# A minibinder against a pyrrolo-quinoline quinone repeat protein

The starting design is an 87-residue minibinder that lays an N-terminal loop, a short strand and two of its helices against its target, a pyrrolo-quinoline quinone repeat domain-containing protein from Paracoccaceae.

Target: MSGDPVIVGDTVYVGNFSGRVAALDIANGDRIWTATEGTTGPVWAAGNSLFMVNDLNELLRLDAGDGTVLWRVSLPQFVEGRTRRQKTLFAHYGPILAGGRLIVASSDGVLRQFNPETGALIGQVALPGGAASAPVVAGQTLYVVNKRGQLLAFR

Starting design: SADDFDFDNLGEVIVFDMPRISEIPRDLLENVDPKDLAELQRENAEAVREMLREAAEKGLSLEEVERRYEELKARFIRELEERRRRQ

A model of the two together, with the target as the first chain:
Amino acid sequence: MSGDPVIVGDTVYVGNFSGRVAALDIANGDRIWTATEGTTGPVWAAGNSLFMVNDLNELLRLDAGDGTVLWRVSLPQFVEGRTRRQKTLFAHYGPILAGGRLIVASSDGVLRQFNPETGALIGQVALPGGAASAPVVAGQTLYVVNKRGQLLAFR
Amino acid sequence: SADDFDFDNLGEVIVFDMPRISEIPRDLLENVDPKDLAELQRENAEAVREMLREAAEKGLSLEEVERRYEELKARFIRELEERRRRQ
């Protein structure tokens, strides 16, 4: 499960604390706040924001101070041209923040870039085979494992 | 670190030239029990994710990541061959 805690200063953010995102005080264990949204995927903390993908395939920005939703945007849910009852749902991995952009790697075969302040889609590139992992950055290279088991490197 | 990544200079998708991936015999993948294949794929995916996490921590170069990935691929192929022989 990719909902590992994220520590920023004296605060711990968890994506699935009884089904919801929560902030905890690391020094005394007190619950600072609990959001209405939850995720089993990673939560990415940056500045006064948390970013996540929820189980409704939405990319969200939360206020790190109180957990309120600052914006949300929809990500593709189903294979184009099919009813949602007849198709496999897309998976969206991430997000991560790199180069000032939110990056989501998706099983629909697209790597998407979003403006972290507004949630606007600002770019996308092909991701052959469709994503099967969250993106990881090392040495100015972004890596994704695709559904064929290939390691893809973007630079 | 992720903050050093220049996303605006991300060029075309670079698929690792991994002849070893293209060299996995299709019949090996198709002739392994589906439960064993799924288990091996899950284990390999976990190993690759752990290698990538370490690469991010240490700032490994593309060459180093590529080398480590080749080791994981070789192990995966060996495990597939072993499971096929037991069937």
């Amino acid at each position: 499960m990719s909902g590992d805690p994220v520590i920023v200063g004296d605060t711990v953010y968890v994506g699935n604390f009884s089904g919801r995102v929560a902030a905890l005080d690391i020094a005394n264990g007190d619950r600072i706040w609990t959001a209405t949204e939850g995720t089993t995927g990673p939560v990415w903390a940056a500045g006064n924001s948390l970013f996540m993908v929820n189980d409704l395939n939405e990319l969200l920005r939360l206020d790190a101070g109180d957990g309120t939703v600052l914006w949300r945007v929809s990500l593709p849910q189903f294979v184009e041209g099919r009813t949602r009852r007849q198709k496999t749902l897309f998976a969206h991995y991430g997000p991560i923040l790199a180069g000032g952009r939110l990056i989501v790697a998706s099983s629909d075969g697209v790597l998407r870039q979003f403006n972290p302040e507004t949630g606007a889609l600002i770019g996308q590139v092909a991701l052959p085979g469709g994503a099967a992992s969250a993106p990881v950055v090392a040495g100015q290279t972004l890596y994704v494992v695709n559904k064929r088991g290939q390691l893809l490197a973007f630079r | 670190s992720a903050d050093d990544f220049d996303f605006d200079n991300l060029g075309e998708v670079i698929v690792f030239d991994m002849p070893r991936i293209s060299e996995i015999p299709r019949d090996l993948l198709e002739n392994v029990d589906p439960k064993d294949l799924a288990e091996l794929q899950r284990e390999n995916a976990e190993a690759v994710r752990e290698m990538l996490r370490e690469a991010a921590e240490k700032g490994l170069s593309l060459e180093e990541v590529e080398r480590r990935y080749e080791e994981l691929k070789a192990r995966f192929i060996r495990e597939l061959e072993e499971r096929r022989r037991r069937q």

In the binder's loop, F5 rests on target residues including T141 and L142, F7 lies against target R101, I103 and Q113, and D8 forms a salt bridge with R101. The binder's strand, residues 14 to 16, pairs with the target's backbone at A153 and L151. From the helices, binder L52, L62 and V65 gather around target Y143.

Every structure here, and every gain, loss or tie, is computed rather than measured. Each step introduces one or more mutations into the template, the best design so far.

## The strand and the side chains around it

With F7M/F16I/L52V, the binder is predicted to grip the target far worse. Originally, F7 lies against target R101, I103 and Q113, while F16 and L52 both cover target Y143 and L151. The variant has no reliable pose, so its contacts cannot be read. Losing two rings and shortening a leucine may remove too much nonpolar surface, but no single mutation can be blamed. The template stays.

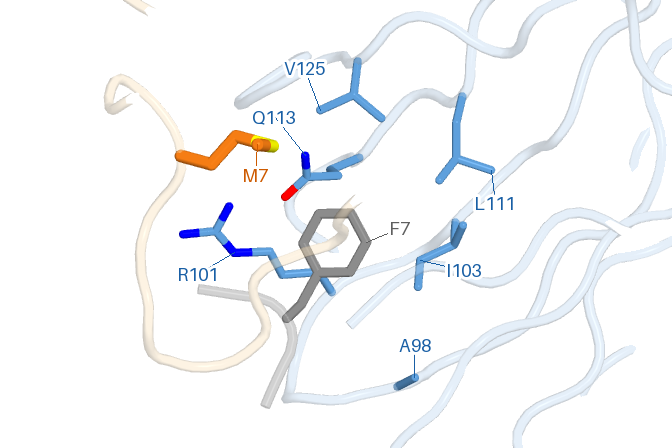
F7M, with the variant laid onto the earlier pose near target R101, I103 and Q113; the old side chain is gray, the new one orange and target residues blue. These views use one predicted model apiece and draw its polar contacts as dashes; the text goes by what most predictions agree on, which may be fewer bonds.

With I14V, predicted binding improves. Valine keeps the backbone hydrogen bond to target A153 and gives up isoleucine's packing against target R155, while binder D17 gains a hydrogen bond to target Q150. Both side chains are β-branched and suit a strand, and the smaller may let it settle more comfortably. I14V joins the template.

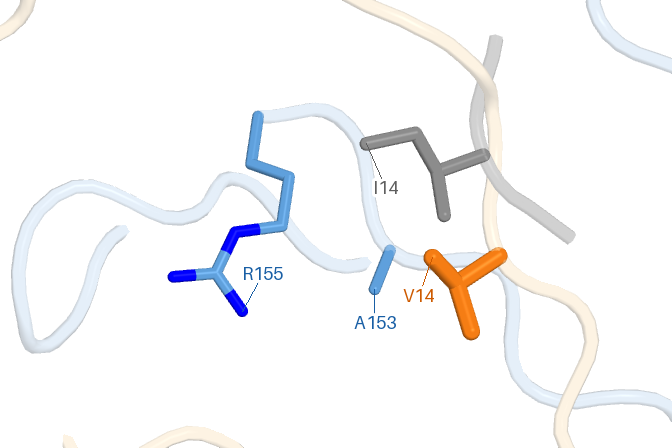
I14V beside target A153 and R155.

## The helix face near target Y143

According to the prediction, the L62F variant binds better than the template. Leucine touches target Y143 and R155, whereas phenylalanine lies against A153 and R155. Binder L60 gains a backbone hydrogen bond to target G139 and V13 meets target P128, although binder Y69 loses its hydrogen bond to target G149 and R49 leaves target M1. A broad ring plausibly covers the small alanine and the arginine's aliphatic stem more fully. L62F is carried forward.

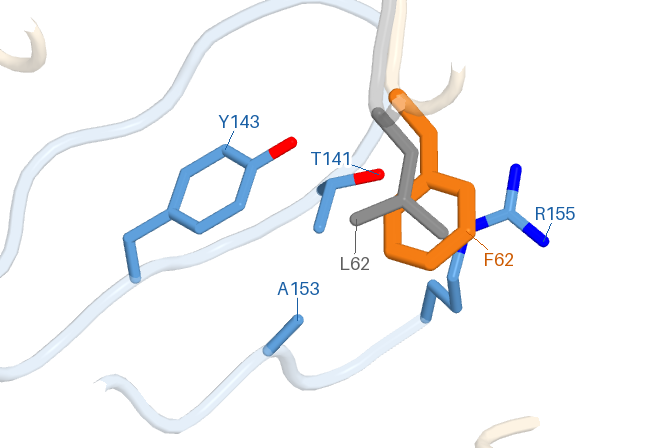
L62F among target T141, Y143, A153 and R155.

The expected effect of F62P on affinity is severely detrimental. Proline reaches only target G139, abandoning A153 and R155, and the hydrogen bond from binder L60 disappears. Leucine and phenylalanine both project from the helix, while proline folds back onto its own backbone, so this site appears to need nonpolar reach. F62 stays.

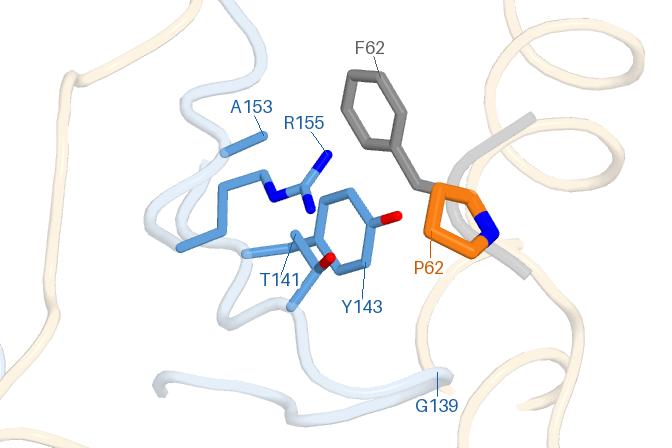
F62P with target G139, T141, Y143, A153 and R155.

## The strand's flanks and the middle helix

Judged against the template, G11N/F16L/D17S confers no real change in predicted binding. L16 keeps the packing and backbone bond to target L151, and S17 still hydrogen-bonds to target Q150. N11 loses glycine's backbone bond to target R155, and binder D8 loses its salt bridge, but binder D4 and D6 pick up hydrogen bonds to target Q140. These trades may cancel, and the template is unchanged.

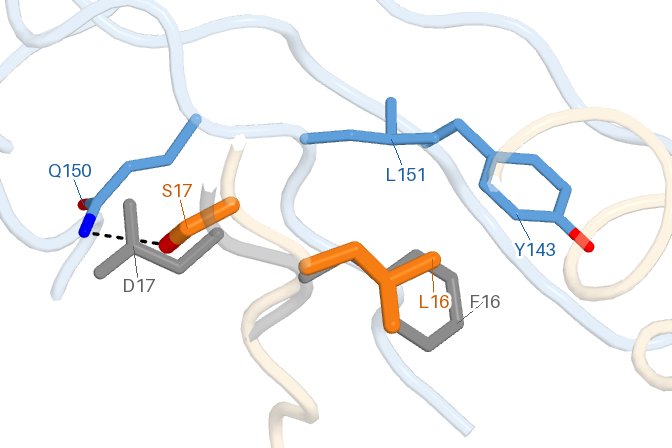
F16L and D17S near target Y143, Q150 and L151.

L10D is a predicted loss for binding. Leucine lies along target R155; aspartate holds no lasting contact, despite its complementary charge. The pose shifts, binder G11 loses its bond to R155, and V13 leaves target P128 and L152. The inference is that this position serves by covering the arginine's nonpolar stem, which a short carboxylate does poorly. L10 is retained.

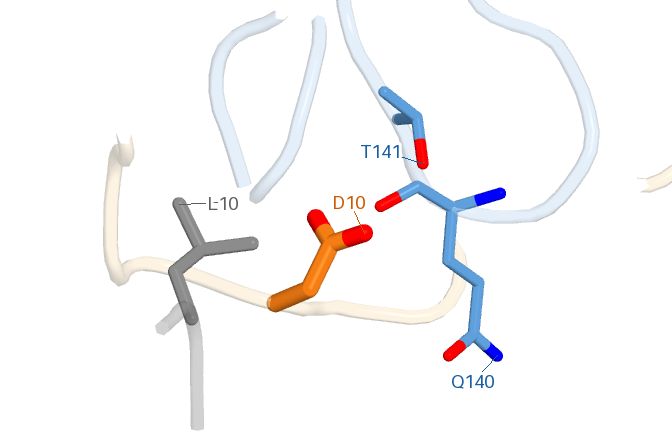
L10D, with the old binder laid onto the new pose and target Q140 and T141 drawn.

With V48F, the binder is expected to grip the target worse. Valine, on the middle helix, only grazes target V145, and the larger ring finds no consistent contact at all. The contacts leave the loss unexplained, though the ring may fit poorly within the binder itself. V48 remains.

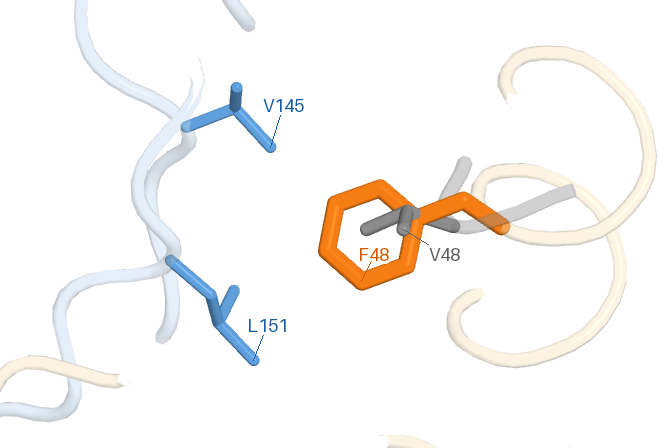
V48F near target V145 and L151.

As for F16L/D17S/L28I, modelled binding improves. L16 preserves the packing and backbone bond to target L151, and S17 keeps the hydrogen bond to target Q150 while shedding aspartate's charge and its packing there. Position 28, in the first helix, stays off the target either way. The contacts do not account for the gain, and because F16L/D17S also appeared in a neutral combination, no one mutation earns the credit. All three enter the template.

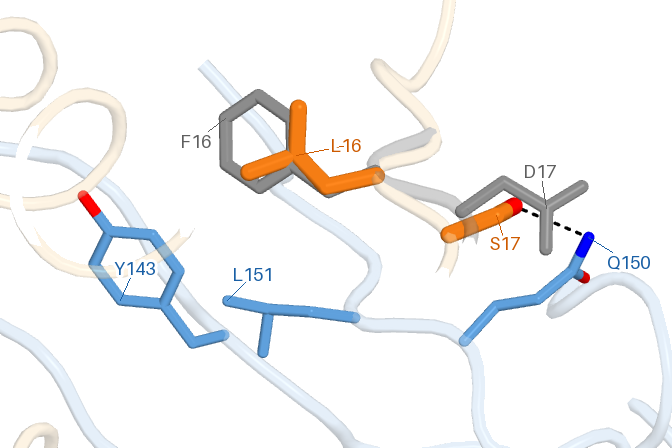
F16L and D17S alongside target Y143, Q150 and L151.

## The N-terminal loop and the helix surfaces

According to the prediction, the G11N variant binds about as well as the template. Now made alone, the mutation again removes the backbone bond to target R155, and again binder D4 and D6 bond to target Q140. The loop seems able to exchange one polar attachment for another. G11 is kept.

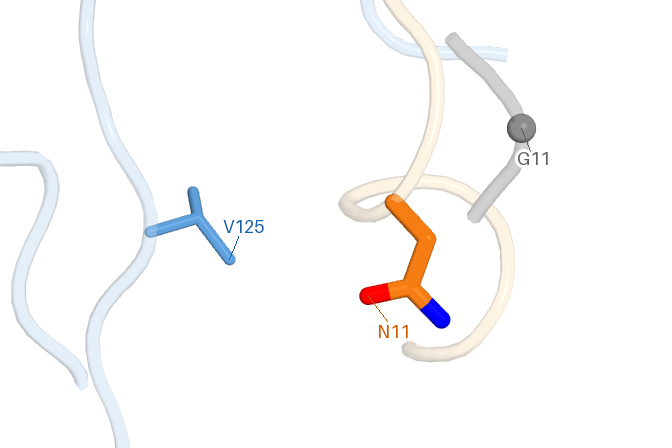
G11N, with the old binder laid onto the new pose and target V125 drawn.

The computed effect of A2Y/L52V/A56I on affinity is detrimental. Y2 keeps alanine's contacts and adds target W44 and I96, and I56 presses on target V136, which alanine merely brushes. V52, however, holds only target L151, letting go of V136 and Y143, and binder S17 loses its hydrogen bond to target Q150. L52V has now appeared in two losing variants, which makes it a suspect, though it is never tested alone. None of these mutations is kept.

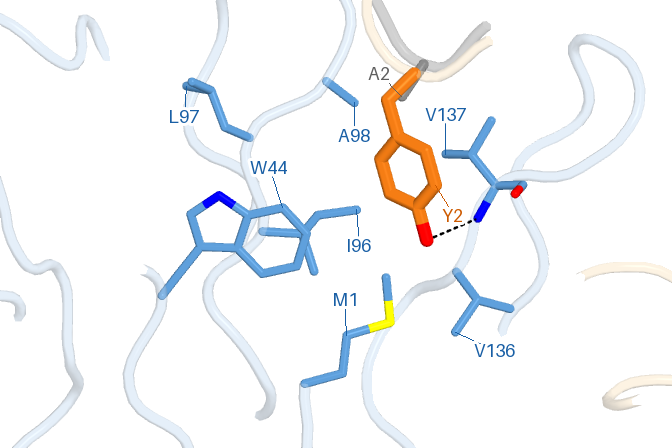
A2Y near target W44, I96, A98 and V137.

Judged against the template, E71A confers no appreciable change in predicted binding. Neither glutamate nor alanine engages the target from this spot on the third helix, and both suit helices, which probably explains the tie. The template keeps E71.

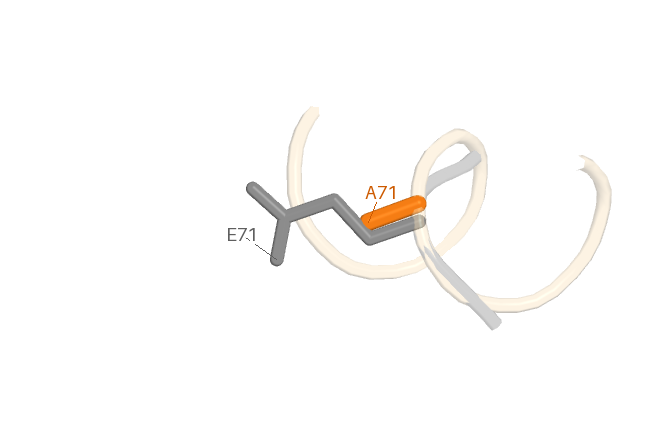
E71A, with no target residue close enough to be drawn.

R49Q is predicted to be binding-neutral. Arginine has no persistent target contact in this template, and glutamine only skims target M1, S133 and V145. Such glancing contact apparently adds little, so R49 stays.

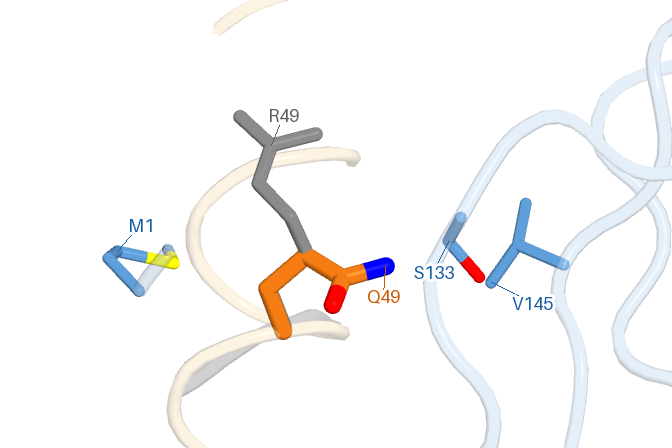
R49Q near target M1, S133 and V145.

With F7I/L16M/S17I, the binder is modelled to grip the target worse. I7 still meets target R101, I103 and Q113 and adds G99, but loses the ring's contacts with A98 and L142. M16 loses the packing and backbone bond to target L151, and I17 has no hydroxyl to offer target Q150. The strand's end seems to loosen, although the cost cannot be divided among the mutations. The template stands.

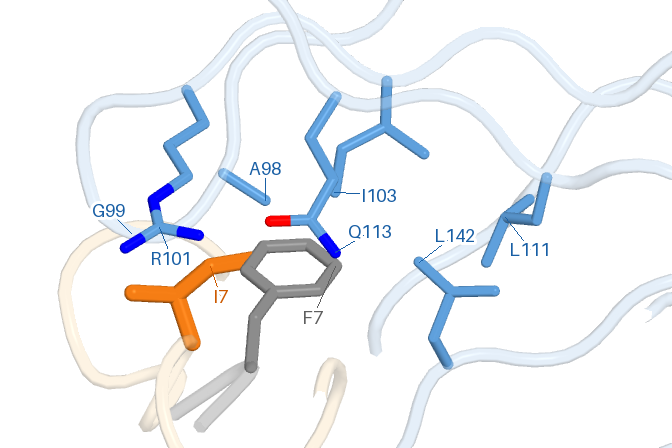
F7I among target A98, R101, I103, Q113 and L142.

With F5S, predicted binding suffers badly. Phenylalanine nestles against target Q140, T141, L142 and F154; serine holds on to none of them, and the binder adopts a different pose. A small polar side chain cannot cover this largely nonpolar patch, and the result suggests that the ring anchors the loop. F5 is retained.

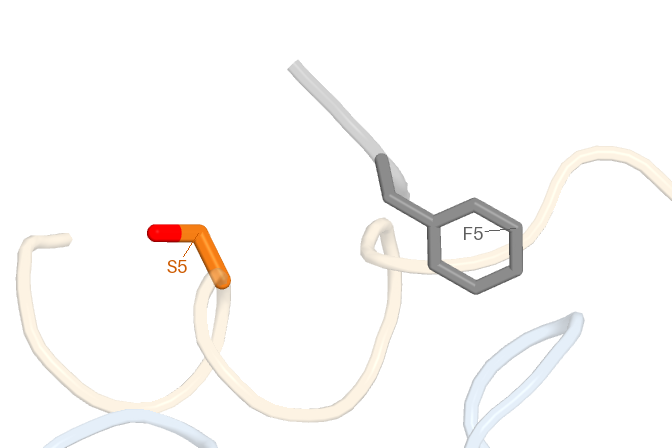
F5S, with the old binder laid onto the new pose and no target residue close enough to be drawn.

According to the prediction, the N9R/R49Q/I77L variant binds much like the template. None of the original residues holds the target steadily. R9 now brushes target R155, Q49 brushes target S133 and V145, and L77 stays clear. Binder F5 loses touch with target F154 at no evident cost. These positions look peripheral, and the mutations are not adopted.

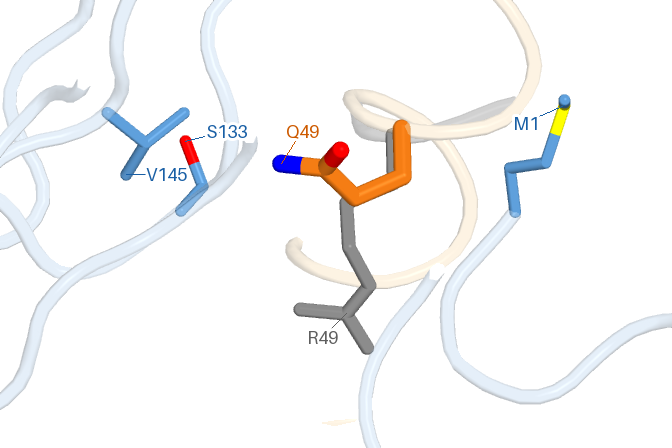
R49Q beside target M1, S133 and V145.

## What the target asks of a binder

The best design carries I14V/F16L/D17S/L28I/L62F. It has a confidently modelled interface and is predicted to bind far better than the starting design.

Final design: SADDFDFDNLGEVVVLSMPRISEIPRDILENVDPKDLAELQRENAEAVREMLREAAEKGLSFEEVERRYEELKARFIRELEERRRRQ

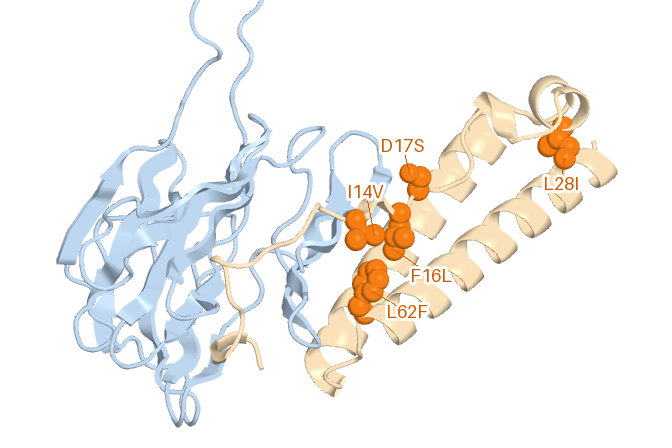
The final complex, with the target pale blue, the binder pale orange and the side chains that differ from the start as orange spheres.

The predictions favor large nonpolar side chains at a few binder positions: phenylalanine at 5 against target T141, L142 and F154, leucine at 10 along target R155, and phenylalanine at 62 over target A153 and R155, where it also meets Y143 in the final model. F7 and L52 are worth keeping too, although that evidence comes only from combined mutations.

Along the binder's strand, the models favor intact backbone pairing with target A153 and L151, a compact valine at 14, a hydrophobic residue such as leucine at 16, and a small hydrogen-bonding side chain at 17 facing target Q150.

They disfavor serine at 5, aspartate at 10, phenylalanine at 48 and proline at 62, and tolerate the mutations tried at 9, 11, 49, 71 and 77. Extra contacts at the rim bring no clear predicted benefit, so preserve the nonpolar anchors and the strand pairing first.